Biochemist: The target is an N-acetyltransferase from Eubacteriales: MEWNVEENRLYSQEENGELIAEATFERKENGDININHVYVNPKMRGQSLADKTMKAMVDYLREEGCKATATCTYADSWFDKNKELCKDILSKYKEM

The starting binder is a nanobody: DVQLVESGGGLVQPGGSLRLSCAASGRTFSSSTMGWFRQAPGKEREFVVAIGPFGKTEDAVSLEGRFTISRDNAKNTVYLQINSLRPEDTAVYYCASSNRVGLSHEERFKSGAYWGQGTLVTVSS

A model of the two together, with the target as the first chain:
Amino acid sequence: MEWNVEENRLYSQEENGELIAEATFERKENGDININHVYVNPKMRGQSLADKTMKAMVDYLREEGCKATATCTYADSWFDKNKELCKDILSKYKEM
Amino acid sequence: DVQLVESGGGLVQPGGSLRLSCAASGRTFSSSTMGWFRQAPGKEREFVVAIGPFGKTEDAVSLEGRFTISRDNAKNTVYLQINSLRPEDTAVYYCASSNRVGLSHEERFKSGAYWGQGTLVTVSS
């Protein structure tokens, strides 16, 4: 899958422009990135599309040198399950 | 769409320095990866340096750190500082922009990138 970033979203689209998946986020004043929503196209029964979206987000944060928090329920749970693998990009300053 | 306009090229002597500018217009400059490439006569375009949206840089190892990229998001402008100029640095220098992610900064420009028209740098005594 090809991933792109525009303003406050990381997303992937089909060739016809139909959205496959996206994560939206906001930049916090301290430079951390808060992931606030994950979307997967309901027409696409992709096993792991939400998981692939989180992996792409983690890769992006690592390549850019950023840390993350998550207010999105899916993203928060995903980070809890993957805590050891993501220790390098998880922020100490979670917000509720 | 994104438009990129390079400036600052010219004739310089070996050992000199030069600062190139790239003015960007269009949407989402602050979220883009910006880069500089160059093409010498008879050669393929080659990667020089790139800077990510959060300021992390990547440069071509063979250029020995003589090329420094910076960005000013308030002015939608990217700069290339070239120091210790050598005759082999003579080339057309191109600014590039990419929204792709999940790749090294250099790899982000291999498809779907926007390119400027270039500015010529000539190094001769």
């Amino acid at each position: 899958m090809e991933w792109n970033v525009e303003e406050n979203r990381l997303y992937s689209q089909e060739e016809n422009g139909e959205l496959i998946a996206e994560a939206t986020f906001e930049r916090k004043e301290n430079g951390d990135i808060n992931i606030n929503h994950v979307y997967v196209n309901p027409k696409m029964r992709g096993q792991s599309l939400a998981d692939k979206t989180m992996k792409a987000m983690v890769d992006y944060l690592r390549e850019e040198g950023c840390k993350a928090t998550a207010t999105c329920t899916y993203a928060d749970s995903w980070f809890d399950k993957n805590k050891e693998l993501c220790k390098d990009i998880l922020s100490k300053y979670k917000e509720m | 769409d994104v438009q990129l306009v390079e400036s600052g090229g010219g004739l310089v002597q070996p050992g000199g320095s030069l600062r190139l500018s790239c003015a960007a217009s269009g949407r989402t400059f602050s979220s883009s990866t910006m880069g500089w490439f160059r093409q010498a006569p008879g050669k393929e375009r080659e990667f020089v340096v790139a800077i990510g949206p959060f300021g992390k840089t990547e440069d071509a190892v063979s250029l020995e750190g003589r090329f420094t990229i910076s960005r000013d998001n308030a002015k939608n402008t990217v700069y290339l500082q070239i120091n210790s100029l050598r005759p082999e640095d003579t080339a057309v220098y191109y600014c590039a922009s990419s929204n792709r992610v999940g790749l090294s900064h250099e790899e982000r420009f291999k498809s779907g990138a926007y390119w400027g028209q270039g500015t010529l740098v000539t190094v001769s005594s």

How does it sit?

Structural biologist: The predictions give it no settled position on the target. All structures and effects on binding here come from computation, not experiment. Residues are numbered sequentially along each chain, without an antibody scheme.

Biochemist: Suppose someone swaps Phe54Tyr into the binder's CDR2. Is that an upgrade?

Structural biologist: Yes, a predicted upgrade, and it becomes the working design. A defined pose appears, with Tyr54 against the target's Arg27, Ile33, Tyr60, Glu64 and Cys66. A ring with a polar tip plausibly suits this partly greasy, partly charged patch, though no specific hydroxyl bond explains the gain.

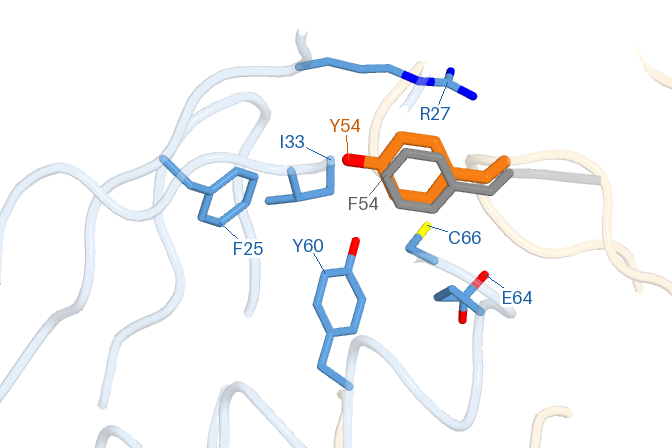
Phe54Tyr beside target Arg27, Ile33, Tyr60, Glu64 and Cys66, with the old side chain gray, the new orange and the target blue. The close-ups each come from a single predicted structure, whose polar contacts are dashed; the description keeps to bonds found in a majority of the models.

Biochemist: Is Tyr54Ile, with Val101Leu and Leu103Lys in CDR3, likely to harm binding?

Structural biologist: Yes, likely very harmful. No reliable pose remains. Besides Tyr54's patch, this disturbs Val101, which pairs backbones with target Trp3 and nestles against Val5, Leu10 and Tyr60. Leu103 only grazes target Glu63. The blame can't be divided.

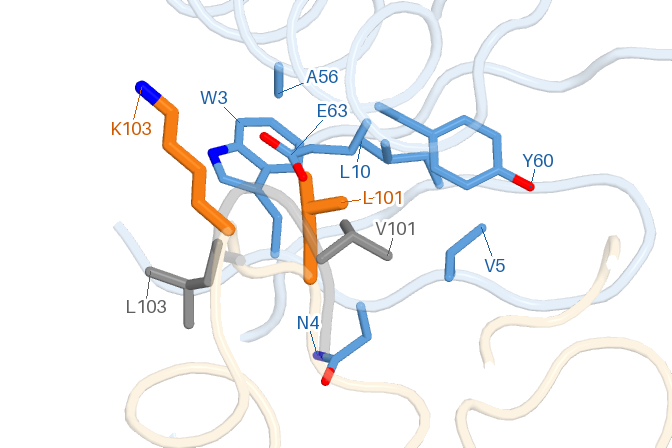
Val101Leu and Leu103Lys near target Trp3, Leu10, Tyr60 and Glu63.

Biochemist: Does Ser31Phe in CDR1, with Pro53Ile and Arg100Gly, do anything to binding?

Structural biologist: Yes, it greatly weakens predicted binding, and the pose becomes uncertain. In the working design, Ser31 touches target Glu6, Pro53 touches Glu64, and Arg100 forms a salt bridge with Glu2. Adding grease and removing positive charge may both suit these acids poorly.

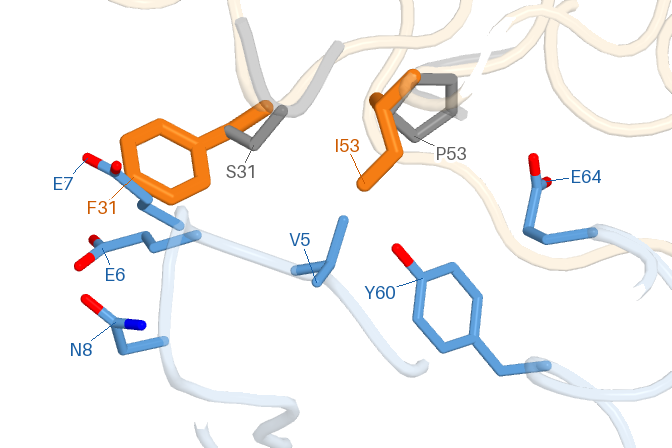
Ser31Phe and Pro53Ile, laid onto the earlier pose, near target Glu6, Glu7 and Glu64.

Biochemist: Would Lys56Tyr, Val101Leu and Arg108His be an upgrade?

Structural biologist: No, a large predicted downgrade, again without a dependable pose. The variant replaces Lys56, which hydrogen-bonds to target Glu63's backbone, and Arg108, which pairs with Glu64. Val101Leu has now featured in both this setback and an earlier one, but never alone.

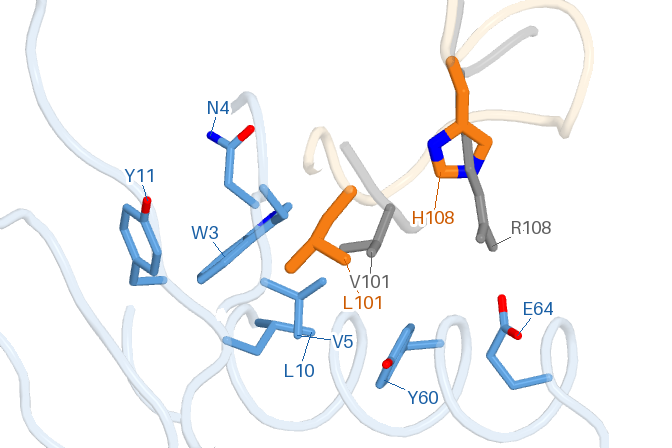
Val101Leu and Arg108His, laid onto the earlier pose, near target Trp3, Tyr60 and Glu64.

Biochemist: Are Gly52Phe, Leu103Pro and Arg108Leu likely to hurt?

Structural biologist: Yes, likely badly, and the binder's placement turns unclear. Gly52 and Leu103 only brush target Glu64 and Glu63, respectively, while leucine cannot supply Arg108's salt bridge. Lost charge, crowding or a distorted loop could each contribute.

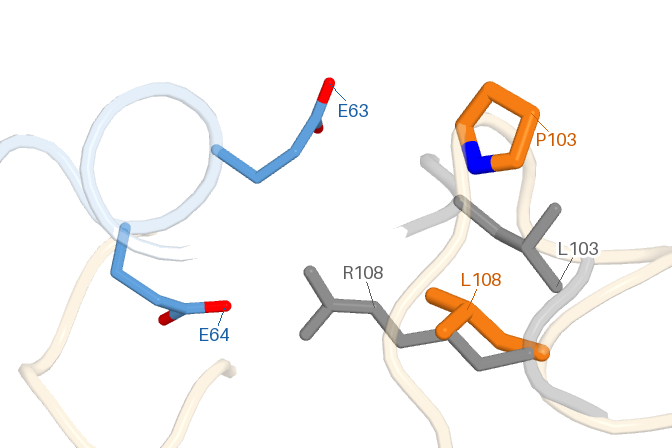
Leu103Pro and Arg108Leu, laid onto the earlier pose, near target Glu63 and Glu64.

Biochemist: Does Pro53Arg change binding at all?

Structural biologist: Yes, it greatly strengthens predicted binding and joins the working design. Where proline simply rests on target Glu64, arginine hydrogen-bonds to Tyr60 and Glu7's backbone. Its own backbone also bonds to Glu64, something proline, lacking an amide hydrogen, cannot offer as a donor. The binder's Arg27 gains a salt bridge with target Glu6, though His105 loses a bond to Glu64.

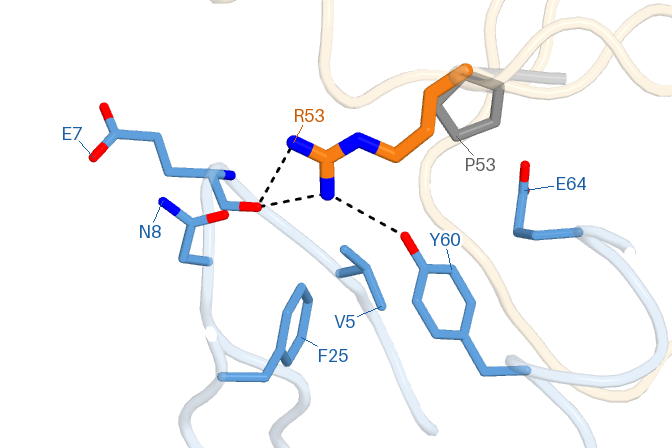
Pro53Arg among target Glu7, Tyr60 and Glu64.

Biochemist: Suppose the binder takes Arg27Thr, Thr33Ser and Asn99Ser. An upgrade?

Structural biologist: No, more of a wash in the predictions, so the working design stands. The salt bridge to target Glu6 goes, but Ser33 bonds to Glu63, and Ser99 bonds to Asn4 while keeping the backbone pairing with Val5. These changes may cancel.

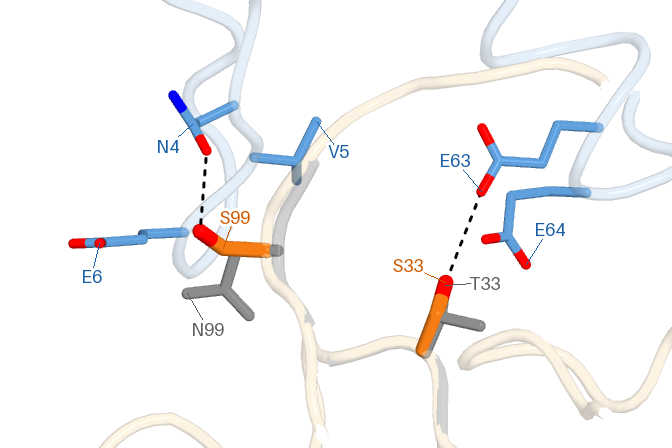
Asn99Ser and Thr33Ser near target Asn4, Val5 and Glu63.

Biochemist: Is Arg53Ser likely to be harmful?

Structural biologist: Yes, likely very harmful. Serine keeps the bonds to target Tyr60 and Glu64 but loses the one to Glu7's backbone, as does the binder's Ser31. That suggests arginine's reach, and perhaps its charge, is what counts.

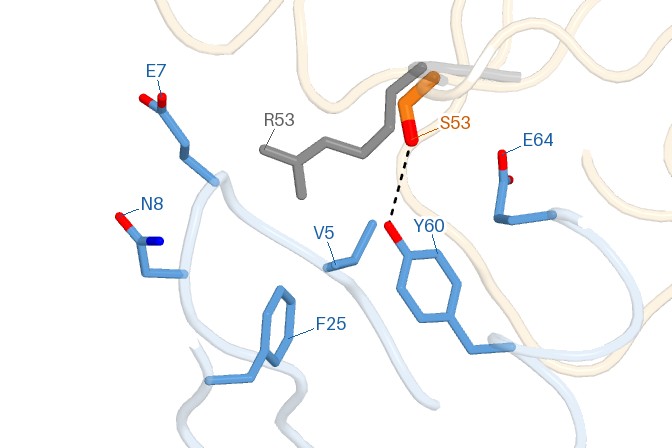
Arg53Ser near target Glu7, Tyr60 and Glu64.

Biochemist: Does going back with Tyr54Phe do anything?

Structural biologist: Not really, it's predicted to be neutral, and tyrosine stays. Phenylalanine makes the same contacts with target Arg27, Ile33, Glu64 and Cys66. The hydroxyl that helps the starting design seems dispensable once Arg53 is present.

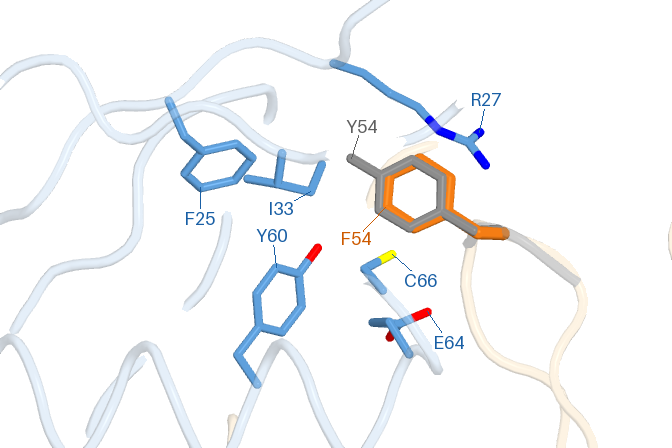
Tyr54Phe beside target Arg27, Ile33, Glu64 and Cys66.

Biochemist: Would Ser31Arg be an upgrade?

Structural biologist: No, a large predicted downgrade. Arginine lies against target Glu6 and Glu7 without forming a salt bridge, and serine's bond to Glu7's backbone disappears. The binder's Arg27 also loses its pairing with Glu6. A small side chain apparently fits better here, despite the nearby acids.

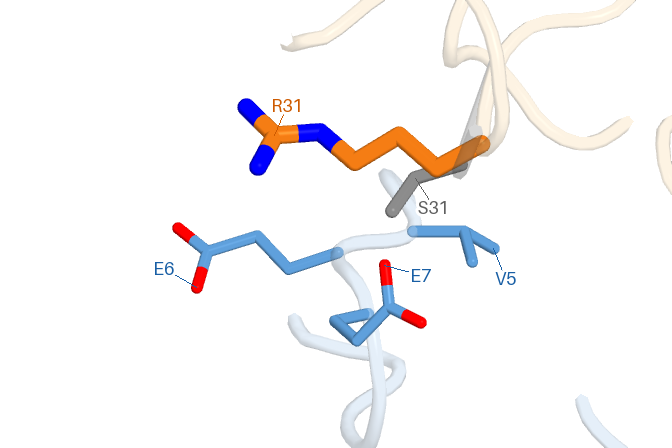
Ser31Arg beside target Glu6 and Glu7.

Biochemist: Is Tyr54Asp likely to damage binding?

Structural biologist: Yes, likely severely, leaving no trustworthy pose. Aspartate removes the ring from target Ile33 and Cys66, and would put negative charge near Glu64, which is probably unwelcome.

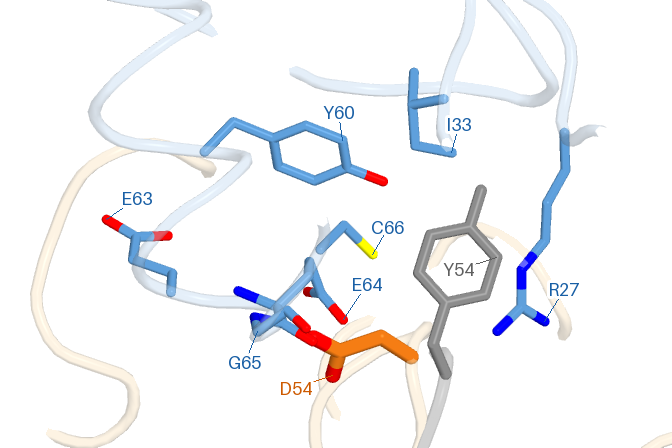
Tyr54Asp, laid onto the earlier pose, near target Arg27, Ile33, Glu64 and Cys66.

Biochemist: Does Tyr54Val have any effect?

Structural biologist: Yes, predicted binding weakens sharply, and this variant also fails to settle. Greasiness alone seems insufficient. Valine is probably too short to cover the patch that a ring spans from target Arg27 to Cys66.

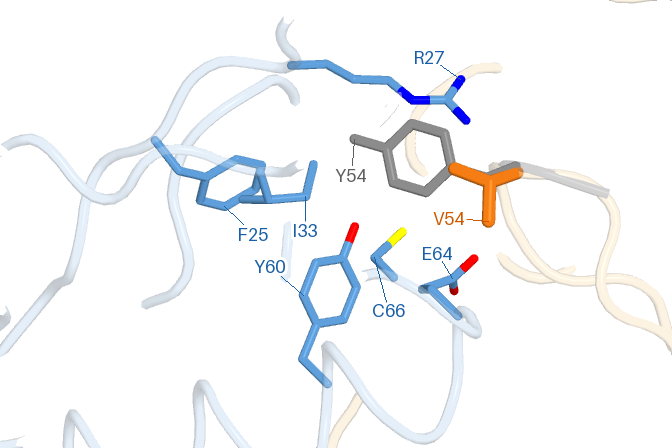
Tyr54Val, laid onto the earlier pose, near target Arg27, Ile33 and Cys66.

Biochemist: Suppose someone swaps in Gly52Met. Is that a step up?

Structural biologist: No, a predicted step down. Methionine makes fuller contact with target Glu64 than glycine does, but the binder's Arg27 loses its salt bridge to Glu6. The added bulk may shift the neighbouring loops.

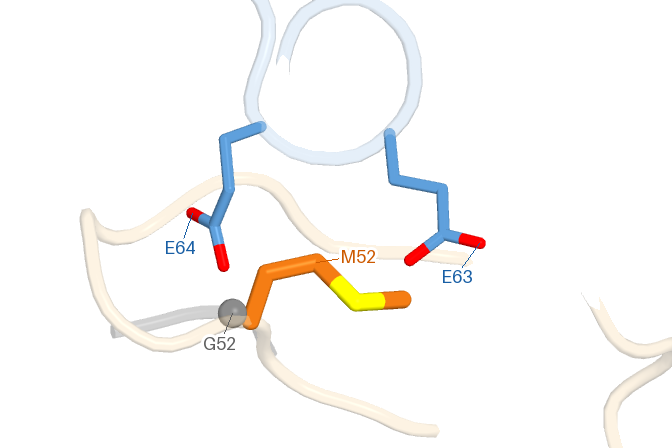
Gly52Met near target Glu63 and Glu64.

Biochemist: Are Glu58Lys, Leu103Val and His105Phe likely to be harmful?

Structural biologist: No, likely beneficial, and all three enter the working design. Phe105 lies against target Glu63 and Glu64 and bonds to Glu63 through its backbone, where histidine has no steady contact. Val103 meets Asp59, while Lys58 just skims Glu63. Elsewhere, Ser30 bonds to target Glu7 and Arg53 to Glu6's backbone, though some bonds go, including Ser31's to Glu7. Closer fit and better charge matching could both help, but no mutation is isolated.

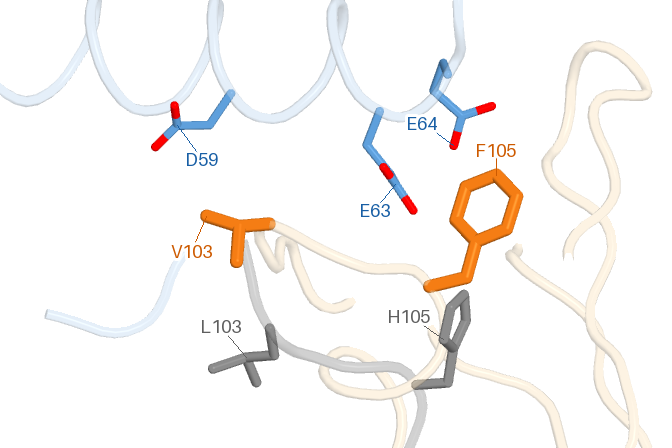
His105Phe and Leu103Val near target Asp59, Glu63 and Glu64.

Biochemist: Does Asn99Lys do anything to binding?

Structural biologist: Yes, it weakens it in the predictions. The backbone pairing with target Val5 survives, but asparagine's side-chain bond to that backbone goes, as does Arg100's bond to Asn4. Together with the serine variant, this suggests a short polar side chain suits the spot.

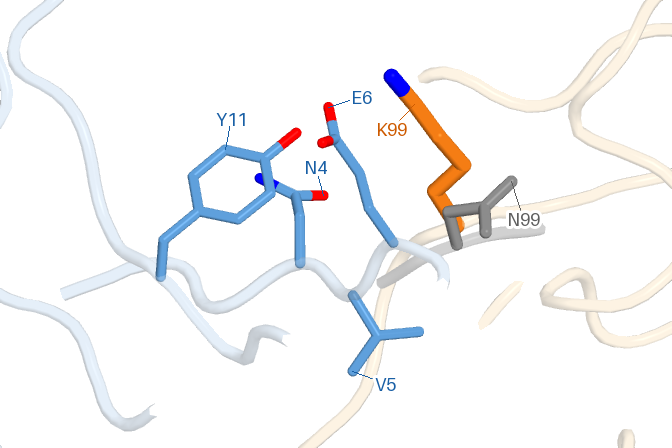
Asn99Lys beside target Asn4, Val5 and Glu6.

Biochemist: Would Tyr54Phe, Val103Leu and Phe105Tyr be an upgrade?

Structural biologist: No, a predicted downgrade. Phe54 keeps the ring's contacts and Tyr105 adds hydrogen bonding to target Glu64, but Leu103 loses touch with Asp59. Ser30's bond to Glu7 and Arg53's to Glu6 also go. Tyr54Phe alone is neutral in the earlier background, so suspicion leans toward the CDR3 mutations.

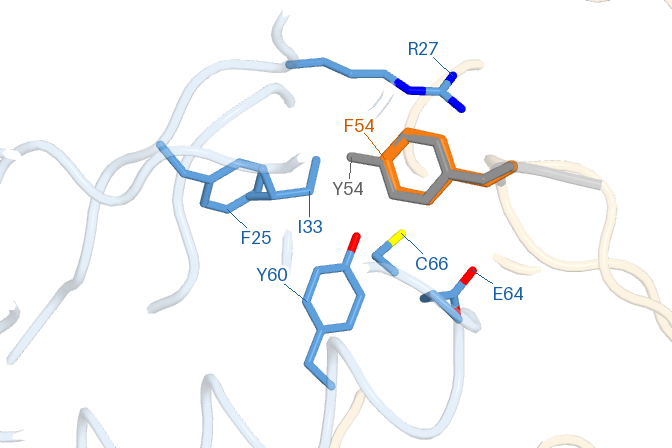
Tyr54Phe beside target Arg27, Ile33, Glu64 and Cys66.

Biochemist: Are Tyr54Ser, Asn99Phe and Phe105Lys likely to hurt?

Structural biologist: Yes, likely a great deal. Ser54 and Lys105 make only glancing contact around target Glu63, and Phe99 keeps just the backbone pairing with Val5. The binder's Arg53 trades its bonds to Glu6 and Glu7 for a salt bridge with Glu64, ending up near the target's like-charged Arg27. Losing both rings may let the interface slip.

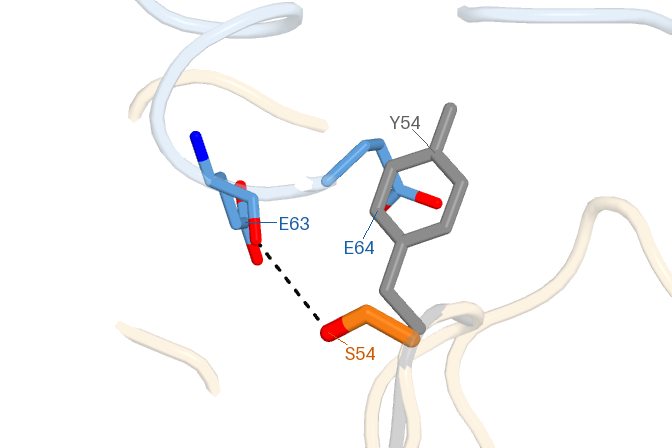
Tyr54Ser near target Glu63 and Glu64, with the old binder laid onto the new pose.

Biochemist: Does Val101Ile do anything at all?

Structural biologist: Yes, it weakens predicted binding. Isoleucine keeps the backbone pairing with target Trp3 and gains contact with Val5 and Ala56, but loses Asn4. Arg100's bond to Asn4 and Val103's contact with Asp59 also disappear. Even one extra carbon may nudge CDR3 out of place.

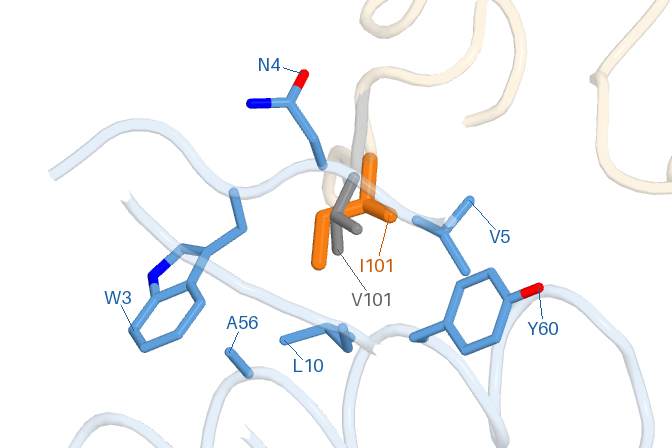
Val101Ile among target Trp3, Val5, Leu10, Ala56 and Tyr60.

Biochemist: Which design comes out best overall?

Structural biologist: The one carrying Phe54Tyr, Pro53Arg, Glu58Lys, Leu103Val and His105Phe. It has a confidently modelled interface and far better predicted binding than the start: DVQLVESGGGLVQPGGSLRLSCAASGRTFSSSTMGWFRQAPGKEREFVVAIGRYGKTKDAVSLEGRFTISRDNAKNTVYLQINSLRPEDTAVYYCASSNRVGVSFEERFKSGAYWGQGTLVTVSS

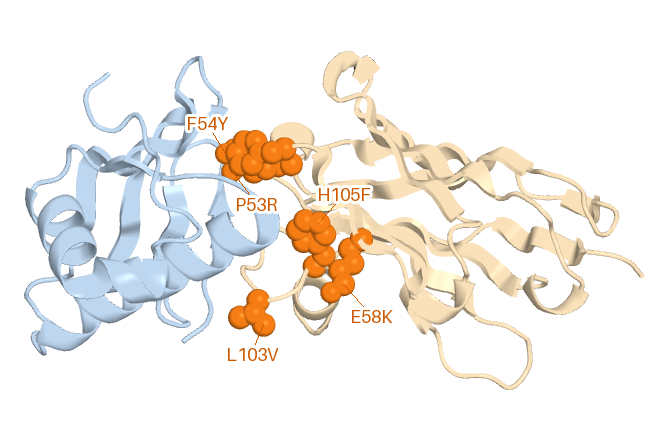
The final complex, with the target pale blue, the binder pale orange and side chains differing from the start as orange spheres.

Biochemist: So what does this target want from a binder?

Structural biologist: The predictions favor a binder that grips both the target's strand from Trp3 to Glu6 and its acidic helix from Asp59 to Glu64. In CDR2, they favor a long hydrogen-bond donor, arginine, at 53, reaching target Tyr60 and the backbone of Glu6 and Glu7. Beside it, 54 needs an aromatic ring against target Arg27, Ile33 and Cys66.

In CDR3, a short polar residue at 99 and valine at 101 pair backbones with the strand, with Val101 also nestling against target Leu10 and Tyr60. The binder's Val103, Phe105, Lys56 and Arg108 line the helix, the last in a salt bridge with Glu64, though none is tested alone.

The predictions disfavor short or acidic side chains at 54, shortening Arg53, and extra bulk at 31, 52, 99 or 101. Even on this acidic surface, added positive charge seems to pay only where the side chain fits and finds a partner.